The target is a DUF4440 domain-containing protein from Ferrovibrio sp.

Target sequence: MPTSRKDIRVNEQGILDLEAKRLEATIGGNLQALDEYLGDTLVYIHTNGICDSKQSLIKSIADGMRKYTKLAPRKSDVRRFGEIFIITGEMDISYIARGTSNDATIMFSATWYAEARSTHLVSWQSSPSTFRS

Starting minibinder sequence: AEERRVEALAEEAEEYRRYFYEALDDDRANRGKMSAAQQERARALRRRLRRLNARLARRMRAYRQNRPVDIEELEEDAAEFQRYLRAYTHLLYA

In silico complex, binder last:
């Protein structure tokens, strides 16, 4: 008869709120917040297929390799499977890299794992949208 | 007039050439994370950018040596360099 801590800790809206905070931390370069939101086992697949870990993703932001200036979801759906929440949707992104500005619309899937005392992003994958940015 | 215009173009070209060198360093540092297909695309973009970089360097050297410089050709090479650089950075940082 466990009162599951997972059932009390977070729901679908809470996951959407965490994702919004993660996006804000990314734009703001808030490395401490990113360390809190990103899971140690994170697999982050960029639109171009390059794969980052938590550590390499944070390093790329810290080094200024990528400077995100916009991360704006157009629509998002959340599905819950026990302790796993999957967000799927479309997002407008803007970033500066090595003197060039780029804008894109992407489709994405973000997987959050809501364990007993922690909730972290554990998987991200994006692809180009069929709509032009 | 014309001298100021060429000077502005040369300064802009030097700035983008510095960005290209920075992108090359990032490419080298992250090459192990790229797929074979991405590495092949990066290689093709690097080849094109290197050719344009060399042309820009030659035109700017001629200018500094007080030799004639075709402003229109300098503008065209600089614009093409910027277009390829954007494609390269999109490949590396998207």
């Amino acid at each position: 008869m466990p009162t599951s801590r997972k059932d009390i800790r977070v729901n679908e809206q809470g996951i959407l709120d965490l994702e919004a905070k993660r996006l804000e931390a990314t734009i703001g370069g808030n490395l401490q917040a990113l360390d809190e939101y990103l899971g140690d086992t994170l697999v982050y697949i960029h639109t171009n297929g390059i794969c980052d870990s938590k550590q390499s993703l944070i390093k790329s932001i810290a080094d200024g390799m990528r400077k995100y200036t916009k991360l704006a979801p157009r629509k998002s759906d959340v599905r819950r499977f026990g302790e796993i929440f999957i967000i799927t949707g479309e997002m407008d992104i803007s970033y500066i890299a090595r003197g060039t500005s780029n804008d894109a619309t992407i489709m994405f899937s973000a997987t959050w794992y809501a364990e007993a005392r922690s909730t972290h992003l554990v998987s991200w994958q994006s692809s180009p949208s069929t709509f032009r940015s | 007039a014309e001298e100021r215009r060429v000077e502005a173009l040369a300064e802009e070209a030097e700035e983008y050439r510095r960005y290209f060198y920075e992108a090359l360093d990032d490419d080298r540092a992250n090459r192990g994370k790229m797929s074979a297909a991405q590495q092949e695309r990066a290689r093709a973009l690097r080849r094109r950018l290197r050719r344009l970089n060399a042309r820009l360097a030659r035109r700017m050297r001629a200018y500094r040596q007080n030799r004639p410089v075709d402003i229109e050709e300098l503008e065209e090479d600089a614009a093409e360099f910027q277009r390829y650089l954007r494609a390269y950075t999109h490949l590396l940082y998207a």

All structures and outcomes here are computed predictions, not measurements.

The first candidate changes the binder's Asn30 to Leu, His90 to Asn and Leu91 to Val. Asn30, in helix 1, grazes target Met65. In helix 3, His90 hydrogen-bonds to target Tyr95, and the Leu91 backbone to target Asn48. The calculation strongly favors this candidate, which becomes the reference for comparison. Leu30 has no stable partner, Asn90 only brushes the target, and Val91 keeps the backbone bond. Binder Tyr16 gains a bond to the backbone of target Gly99, but the contacts do not explain so large a gain.

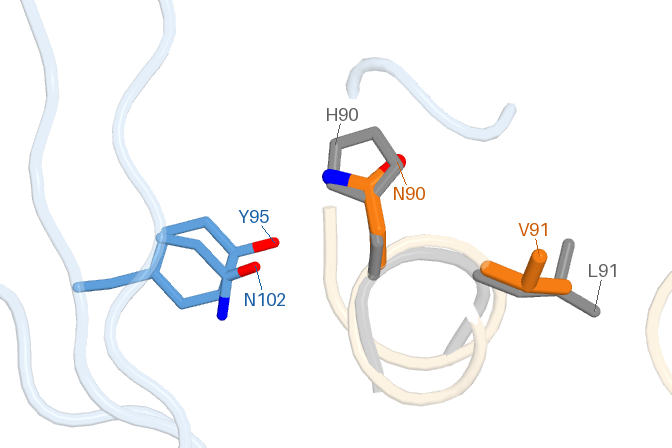
His90 to Asn and Leu91 to Val near target Tyr95 and Asn102, with old side chains gray, new ones orange and target residues blue. Dashes in these pictures mark polar contacts in a single prediction; the discussion ignores those that don't recur across predictions.

Next come Glu22 to Tyr, Gln38 to Ser and Val91 to Tyr. Glu22, in helix 1, forms a salt bridge with target Arg98, while the side chain of Gln38 (helix 2) and the backbone of Val91 bond to target Asn48. The set is disfavored. Tyr91 preserves the backbone bond, but Tyr22 and Ser38 merely rest against their partners. Binder Lys33 also loses its salt bridge to target Asp52, so weaker charge pairing may contribute.

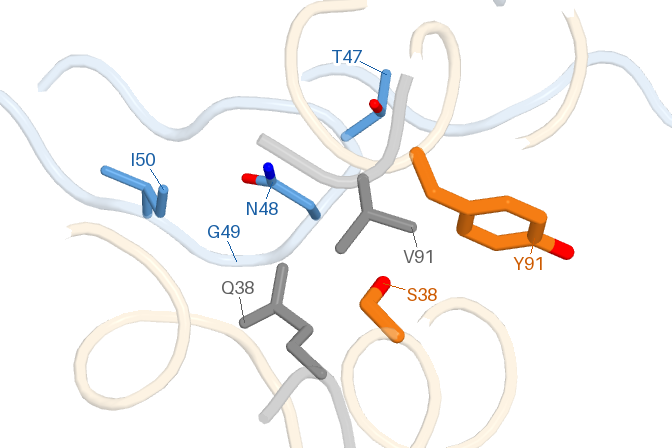
Gln38 to Ser and Val91 to Tyr beside target Thr47, Asn48, Gly49 and Ile50.

Tyr19 to Ala, Glu22 to Asp and Asn90 to Gln follow. Tyr19, in helix 1, lies against target Arg98 and Gly99, Glu22 pairs with that arginine, and Asn90 makes only glancing contacts. The calculation disfavors this combination. Gln90 gains a bond to target Asn102, but Ala19 loses Gly99, and Asp22, perhaps too short, forms no salt bridge.

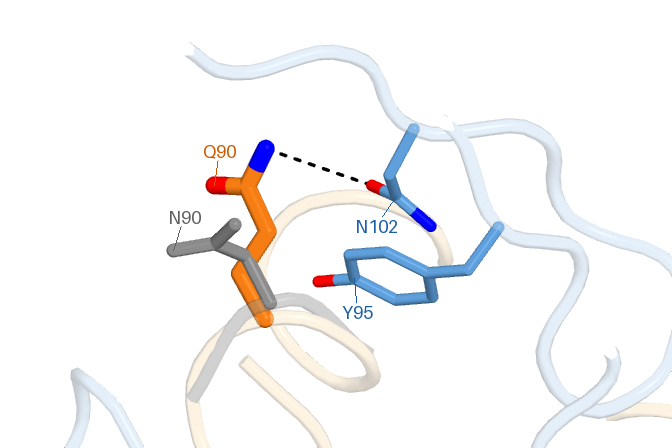
Asn90 to Gln with target Tyr95 and Asn102.

At the binder's C-terminus, a candidate makes Tyr93 to His and Ala94 to Phe. Tyr93, ending helix 3, nestles against target Met65, Arg66, Ala97 and Arg98, and Ala94 uses its backbone to bond with target Asn48 and Tyr95. The pair is disfavored. Phe94 reaches a largely hydrophobic patch of target Ile93, Tyr95, Ala104 and Ile106, while His93 loses its packing against both arginines. Either the smaller ring at 93 or the bulk at 94 could be responsible.

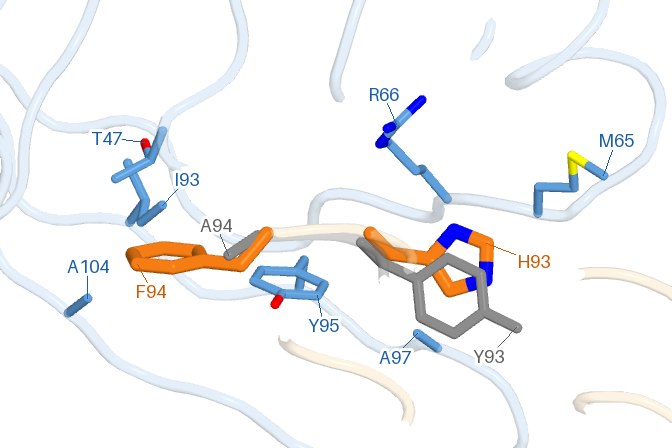
Tyr93 to His and Ala94 to Phe among target Met65, Arg66, Ile93, Tyr95, Ala97 and Ala104.

Another candidate combines Lys33 to Arg, Val91 to Pro and Tyr93 to Arg. Lys33, in helix 1, touches target Ile50 and pairs with Asp52, Val91 bonds to target Asn48, and Tyr93 covers the surface around target Ala97. It is strongly disfavored, and the binder cannot be placed reliably. Proline may distort helix 3, and Arg93 would put positive charge near target Arg66 and Arg98.

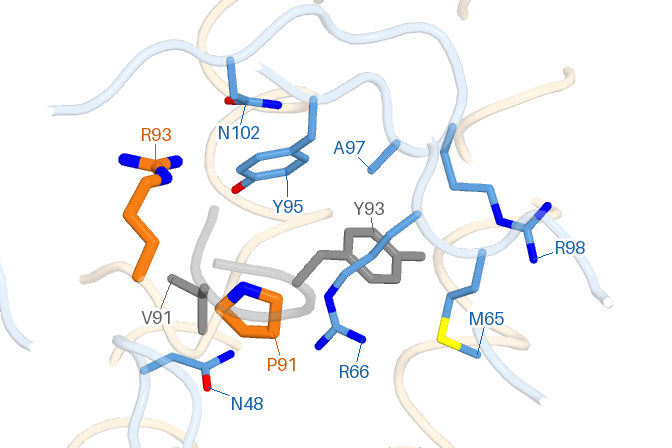
Val91 to Pro and Tyr93 to Arg, overlaid on the reference pose, near target Asn48, Arg66, Tyr95 and Arg98.

Tyr19 to Leu, Asp26 to Gln and Tyr93 to Gln all alter binder residues that contact target Arg98: the tyrosines by packing, and Asp26, in helix 1, by a salt bridge. The calculation strongly disfavors them and yields no dependable complex. Removing the aromatic rings and the negative charge together plausibly leaves the arginine poorly matched.

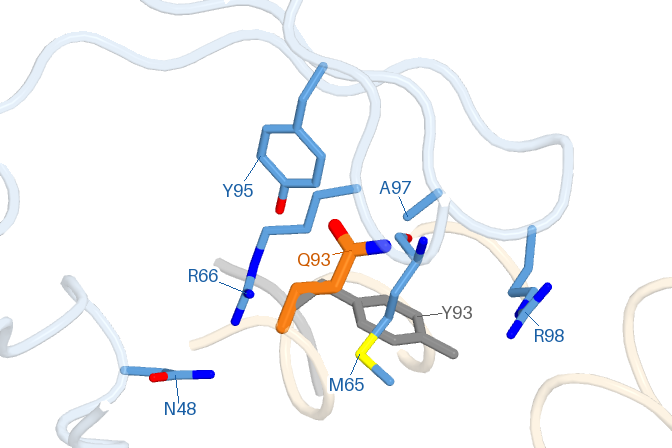
Tyr93 to Gln, overlaid on the reference pose, near target Met65, Arg66, Ala97 and Arg98.

Lys33 to Met, Asn90 to Phe and Tyr93 to Trp replace, respectively, the partner of target Asp52, a light contact with target Tyr95, and the ring against target Ala97. This candidate is strongly disfavored, with an uncertain binding position. Methionine cannot form a salt bridge, and the larger rings may crowd the end of helix 3.

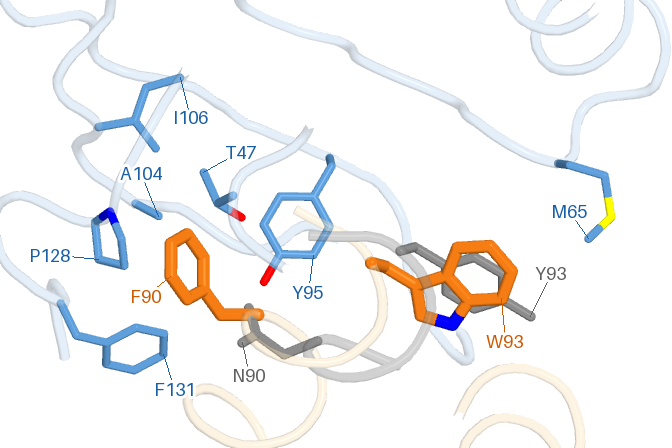
Asn90 to Phe and Tyr93 to Trp with target Thr47, Met65, Tyr95, Ala104 and Ile106.

The next mutations are Asp26 to Lys, Thr89 to Tyr and Tyr93 to Lys. Asp26 and Tyr93 both meet target Arg98, while Thr89, in helix 3, touches target Ala97 and bonds to Thr100. Strongly disfavored by the calculation, the candidate has no trustworthy docked arrangement. Repulsion between the new lysines and Arg98 is a reasonable suspect, though the bulk of Tyr89 could also matter.

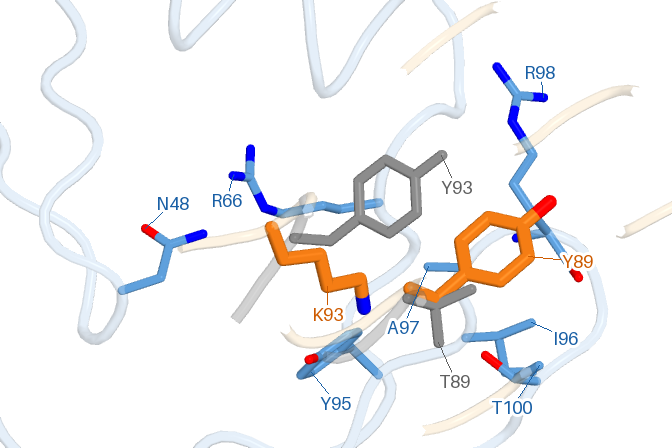
Thr89 to Tyr and Tyr93 to Lys, overlaid on the reference pose, near target Arg66, Ala97, Arg98 and Thr100.

Asp26 to Tyr is then paired with Ala94 to Pro, changing the partner of target Arg98 and the terminal residue whose backbone bonds to target Asn48 and Tyr95. The result is strongly disfavored, and the predicted placement is unreliable. Tyrosine lacks the aspartate's charge, while proline restricts the backbone and has no amide hydrogen to donate. Either could be costly.

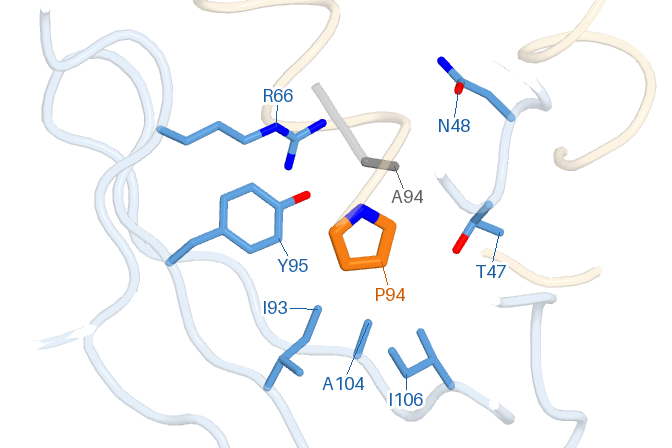
Ala94 to Pro with target Thr47, Asn48, Ile93, Tyr95, Ala104 and Ile106.

Gln38 to Ala and Ala94 to Leu change residues that both hydrogen-bond to the backbone of target Asn48. The calculation favors this pair, making it the new reference. Ala38 rests against Asn48, binder Ser35 gains a backbone bond to it, and Leu94 settles against target Thr47, Ile93, Tyr95, Ala104 and Ile106. Covering this hydrophobic patch probably helps. Phe94 reached it too, but came with the loss of binder Tyr93, so leucine is not shown to be the better fit. The salt bridge from binder Lys33 disappears, suggesting that it is dispensable.

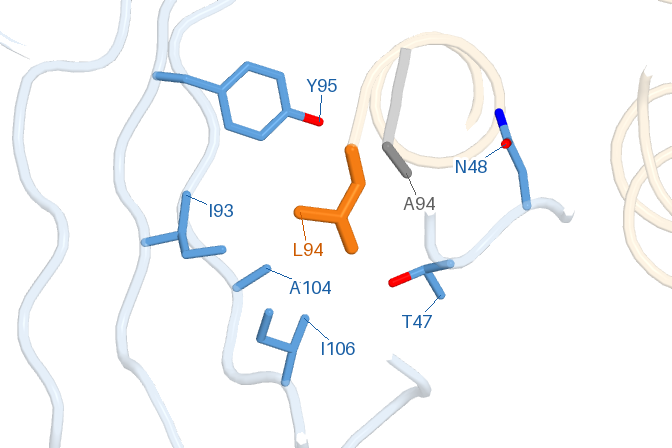
Ala94 to Leu among target Thr47, Asn48, Ile93, Tyr95, Ala104 and Ile106.

On this background come Tyr19 to Ala, Arg86 to Asn and Thr89 to Ala. Tyr19 lies against target Arg98 and Gly99. In helix 3, Arg86 touches target Thr100, and Thr89 bonds to Thr100 and Asn102. The candidate is favored and takes over as the reference. Ala19 keeps only faint contact, but Ala89 now lies against target Tyr95 and bonds to it through its backbone, while Asn86 and binder Asn90 bond to the backbone of target Asp103. Smaller side chains may let helix 3 settle against these strands. Binder Glu22 loses its salt bridge, so that pairing also looks optional.

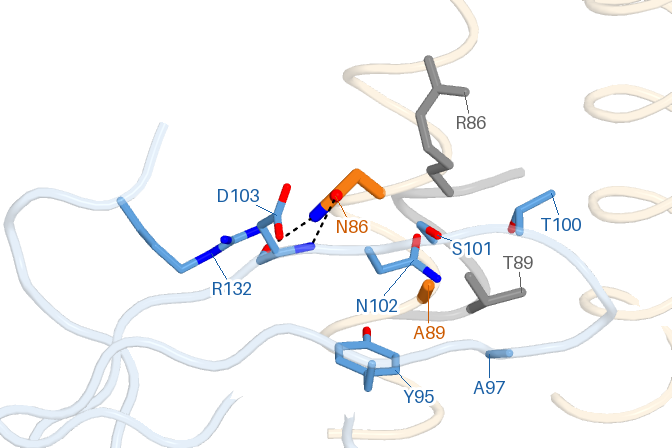
Arg86 to Asn and Thr89 to Ala with target Tyr95, Thr100, Asn102 and Asp103.

Lys33 to Arg, Ser35 to Thr and Val91 to Asp come next. Lys33 touches target Ile50, while Ser35, in the loop after helix 1, and Val91 both bond to target Asn48. The calculation is essentially indifferent, and the reference stays. Arg33 adds a bond to the backbone of target Cys51, and Thr35 and Asp91 retain their backbone bonds to Asn48. Position 91 likely tolerates such different side chains because its backbone makes the contact.

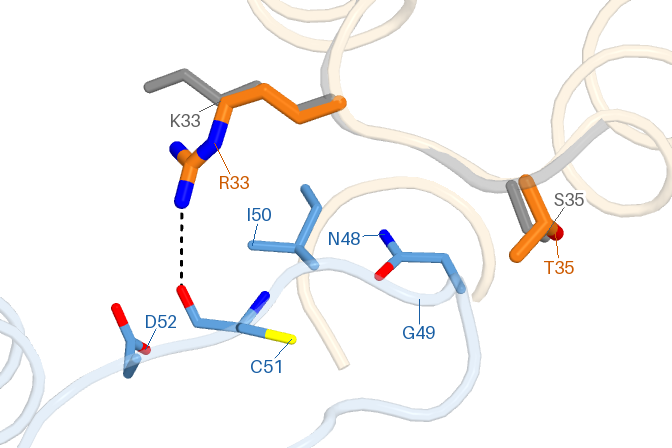
Lys33 to Arg and Ser35 to Thr along target Asn48, Gly49, Ile50, Cys51 and Asp52.

A further candidate makes Tyr16 to Asn, Ser35 to Arg and Asn90 to Phe. Tyr16, in helix 1, skims target Thr100, Ser35 bonds to target Asn48, and Asn90 bonds to target Tyr95 and Asp103. It is strongly disfavored. Asn16 has no lasting contact, and Arg35 keeps the backbone bond. Phe90 touches target Thr47, Ala104 and Pro128 but cannot make asparagine's side-chain bonds. Binder Asn86 loses its bond to Asp103 and Ala89 its hold on Tyr95, suggesting that the ring disrupts this polar network.

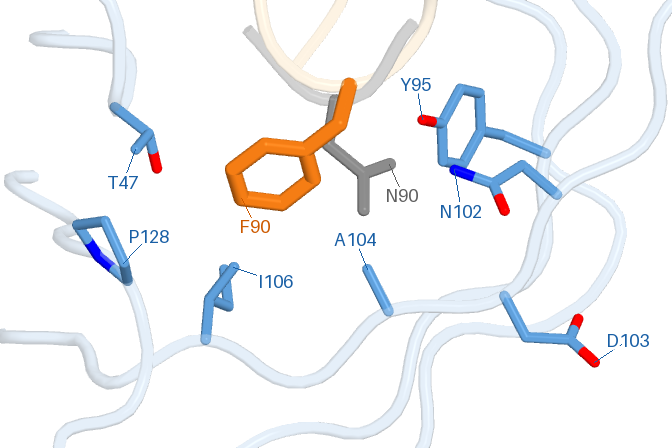
Asn90 to Phe with target Thr47, Tyr95, Asp103, Ala104 and Pro128.

Glu15 to Arg, Ser35 to His and Gln82 to Lys are tried together. Glu15 (helix 1) and Gln82 (helix 3) graze target Thr100 and Ser101, respectively, and Ser35 bonds to target Asn48. Favored by the calculation, this candidate becomes the reference. Arg15 stays peripheral, but Lys82 bonds to the backbone of Ser101. His35 keeps the backbone bond to Asn48, lies against target Asn48 and Gly49, and adds a bond to the backbone of Thr47. These added hydrogen bonds may account for the gain, though no mutation is isolated.

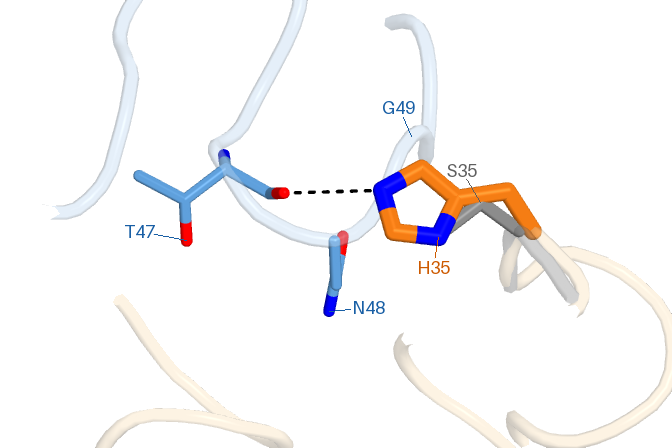
Ser35 to His beside target Thr47, Asn48 and Gly49.

Tyr93 to Gln and Leu94 to Gln replace the ring against target Tyr95 and Ala97 and the leucine on the hydrophobic patch. The calculation strongly disfavors the pair and finds no convincing placement. Polar amides are probably poor substitutes on this mostly nonpolar surface.

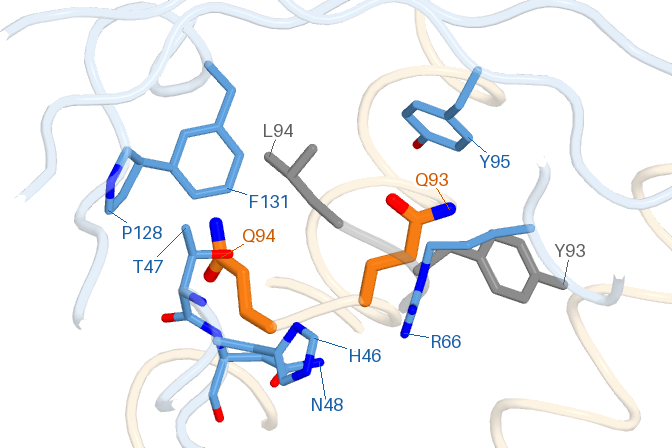
Tyr93 to Gln and Leu94 to Gln, overlaid on the reference pose, near target Thr47, Asn48, Arg66 and Tyr95.

Asp26 to Thr, Asn86 to Lys and Leu94 to Met alter the salt bridge to target Arg98, a bond to the backbone of target Asp103, and the contact with the hydrophobic patch. This set is strongly disfavored. Met94 still covers the patch, but Thr26 only brushes Arg98, and Lys86 bonds to target Ser101 and Asn102 instead of Asp103. The losses at 26 and 86 seem the likelier causes, even though binder Glu22 regains its salt bridge.

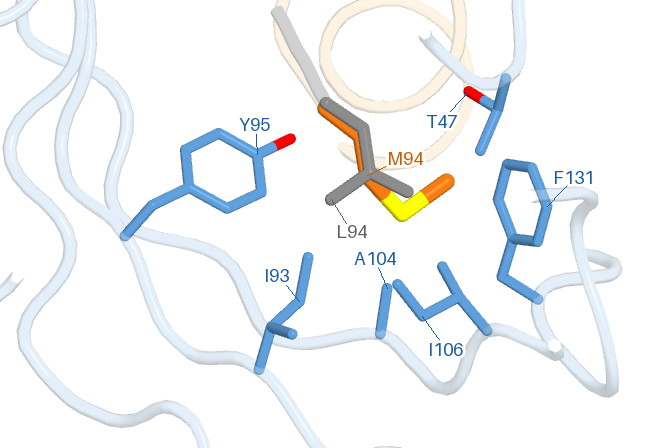
Leu94 to Met among target Thr47, Ile93, Tyr95, Ala104 and Ile106.

The best design is the reference that acquired Arg15, His35 and Lys82. It is strongly favored over the start, and its interface is predicted with confidence.

Final sequence: AEERRVEALAEEAERYRRAFYEALDDDRALRGKMHAAAQERARALRRRLRRLNARLARRMRAYRQNRPVDIEELEEDAAEFKRYLNAYANVLYL

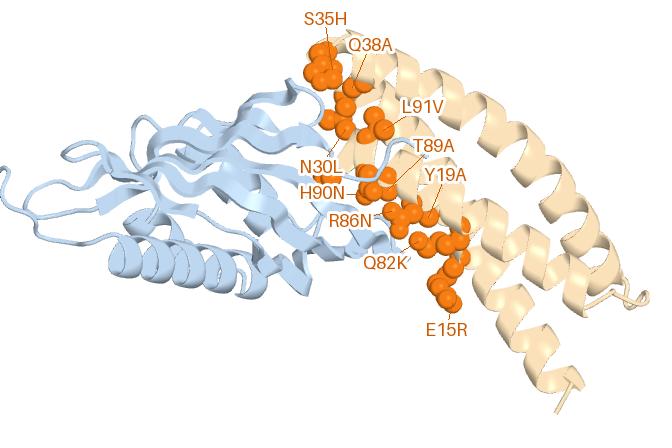
The final complex, with the target pale blue, the binder pale orange and side chains that differ from the start as orange spheres.

For this target, the predictions favor a binder anchored by its C-terminus, with tyrosine at 93 against target Tyr95 and Ala97, and a hydrophobic residue such as leucine at 94 over target Ile93, Ala104 and Ile106. They also favor aspartate at binder position 26, facing target Arg98. Every candidate that replaced Tyr93 or Asp26 is disfavored, although each carried other mutations too.

Along helix 3, the favored pattern is alanine at 89 and asparagines at 86 and 90, meeting target Tyr95 and the Asp103 backbone, with lysine at 82 reaching the backbone of Ser101. The target's Asn48 loop takes backbone bonds from binder positions 35 and 91, with histidine at 35 and alanine at 38 fitting alongside, while binder Leu30, Lys33 and Met34 cover target Ile50. The predictions argue against proline near the C-terminus, bulky rings at 89 or 90, glutamine in the terminal pair, and positive charge at 26 or 93 beside the target's arginines.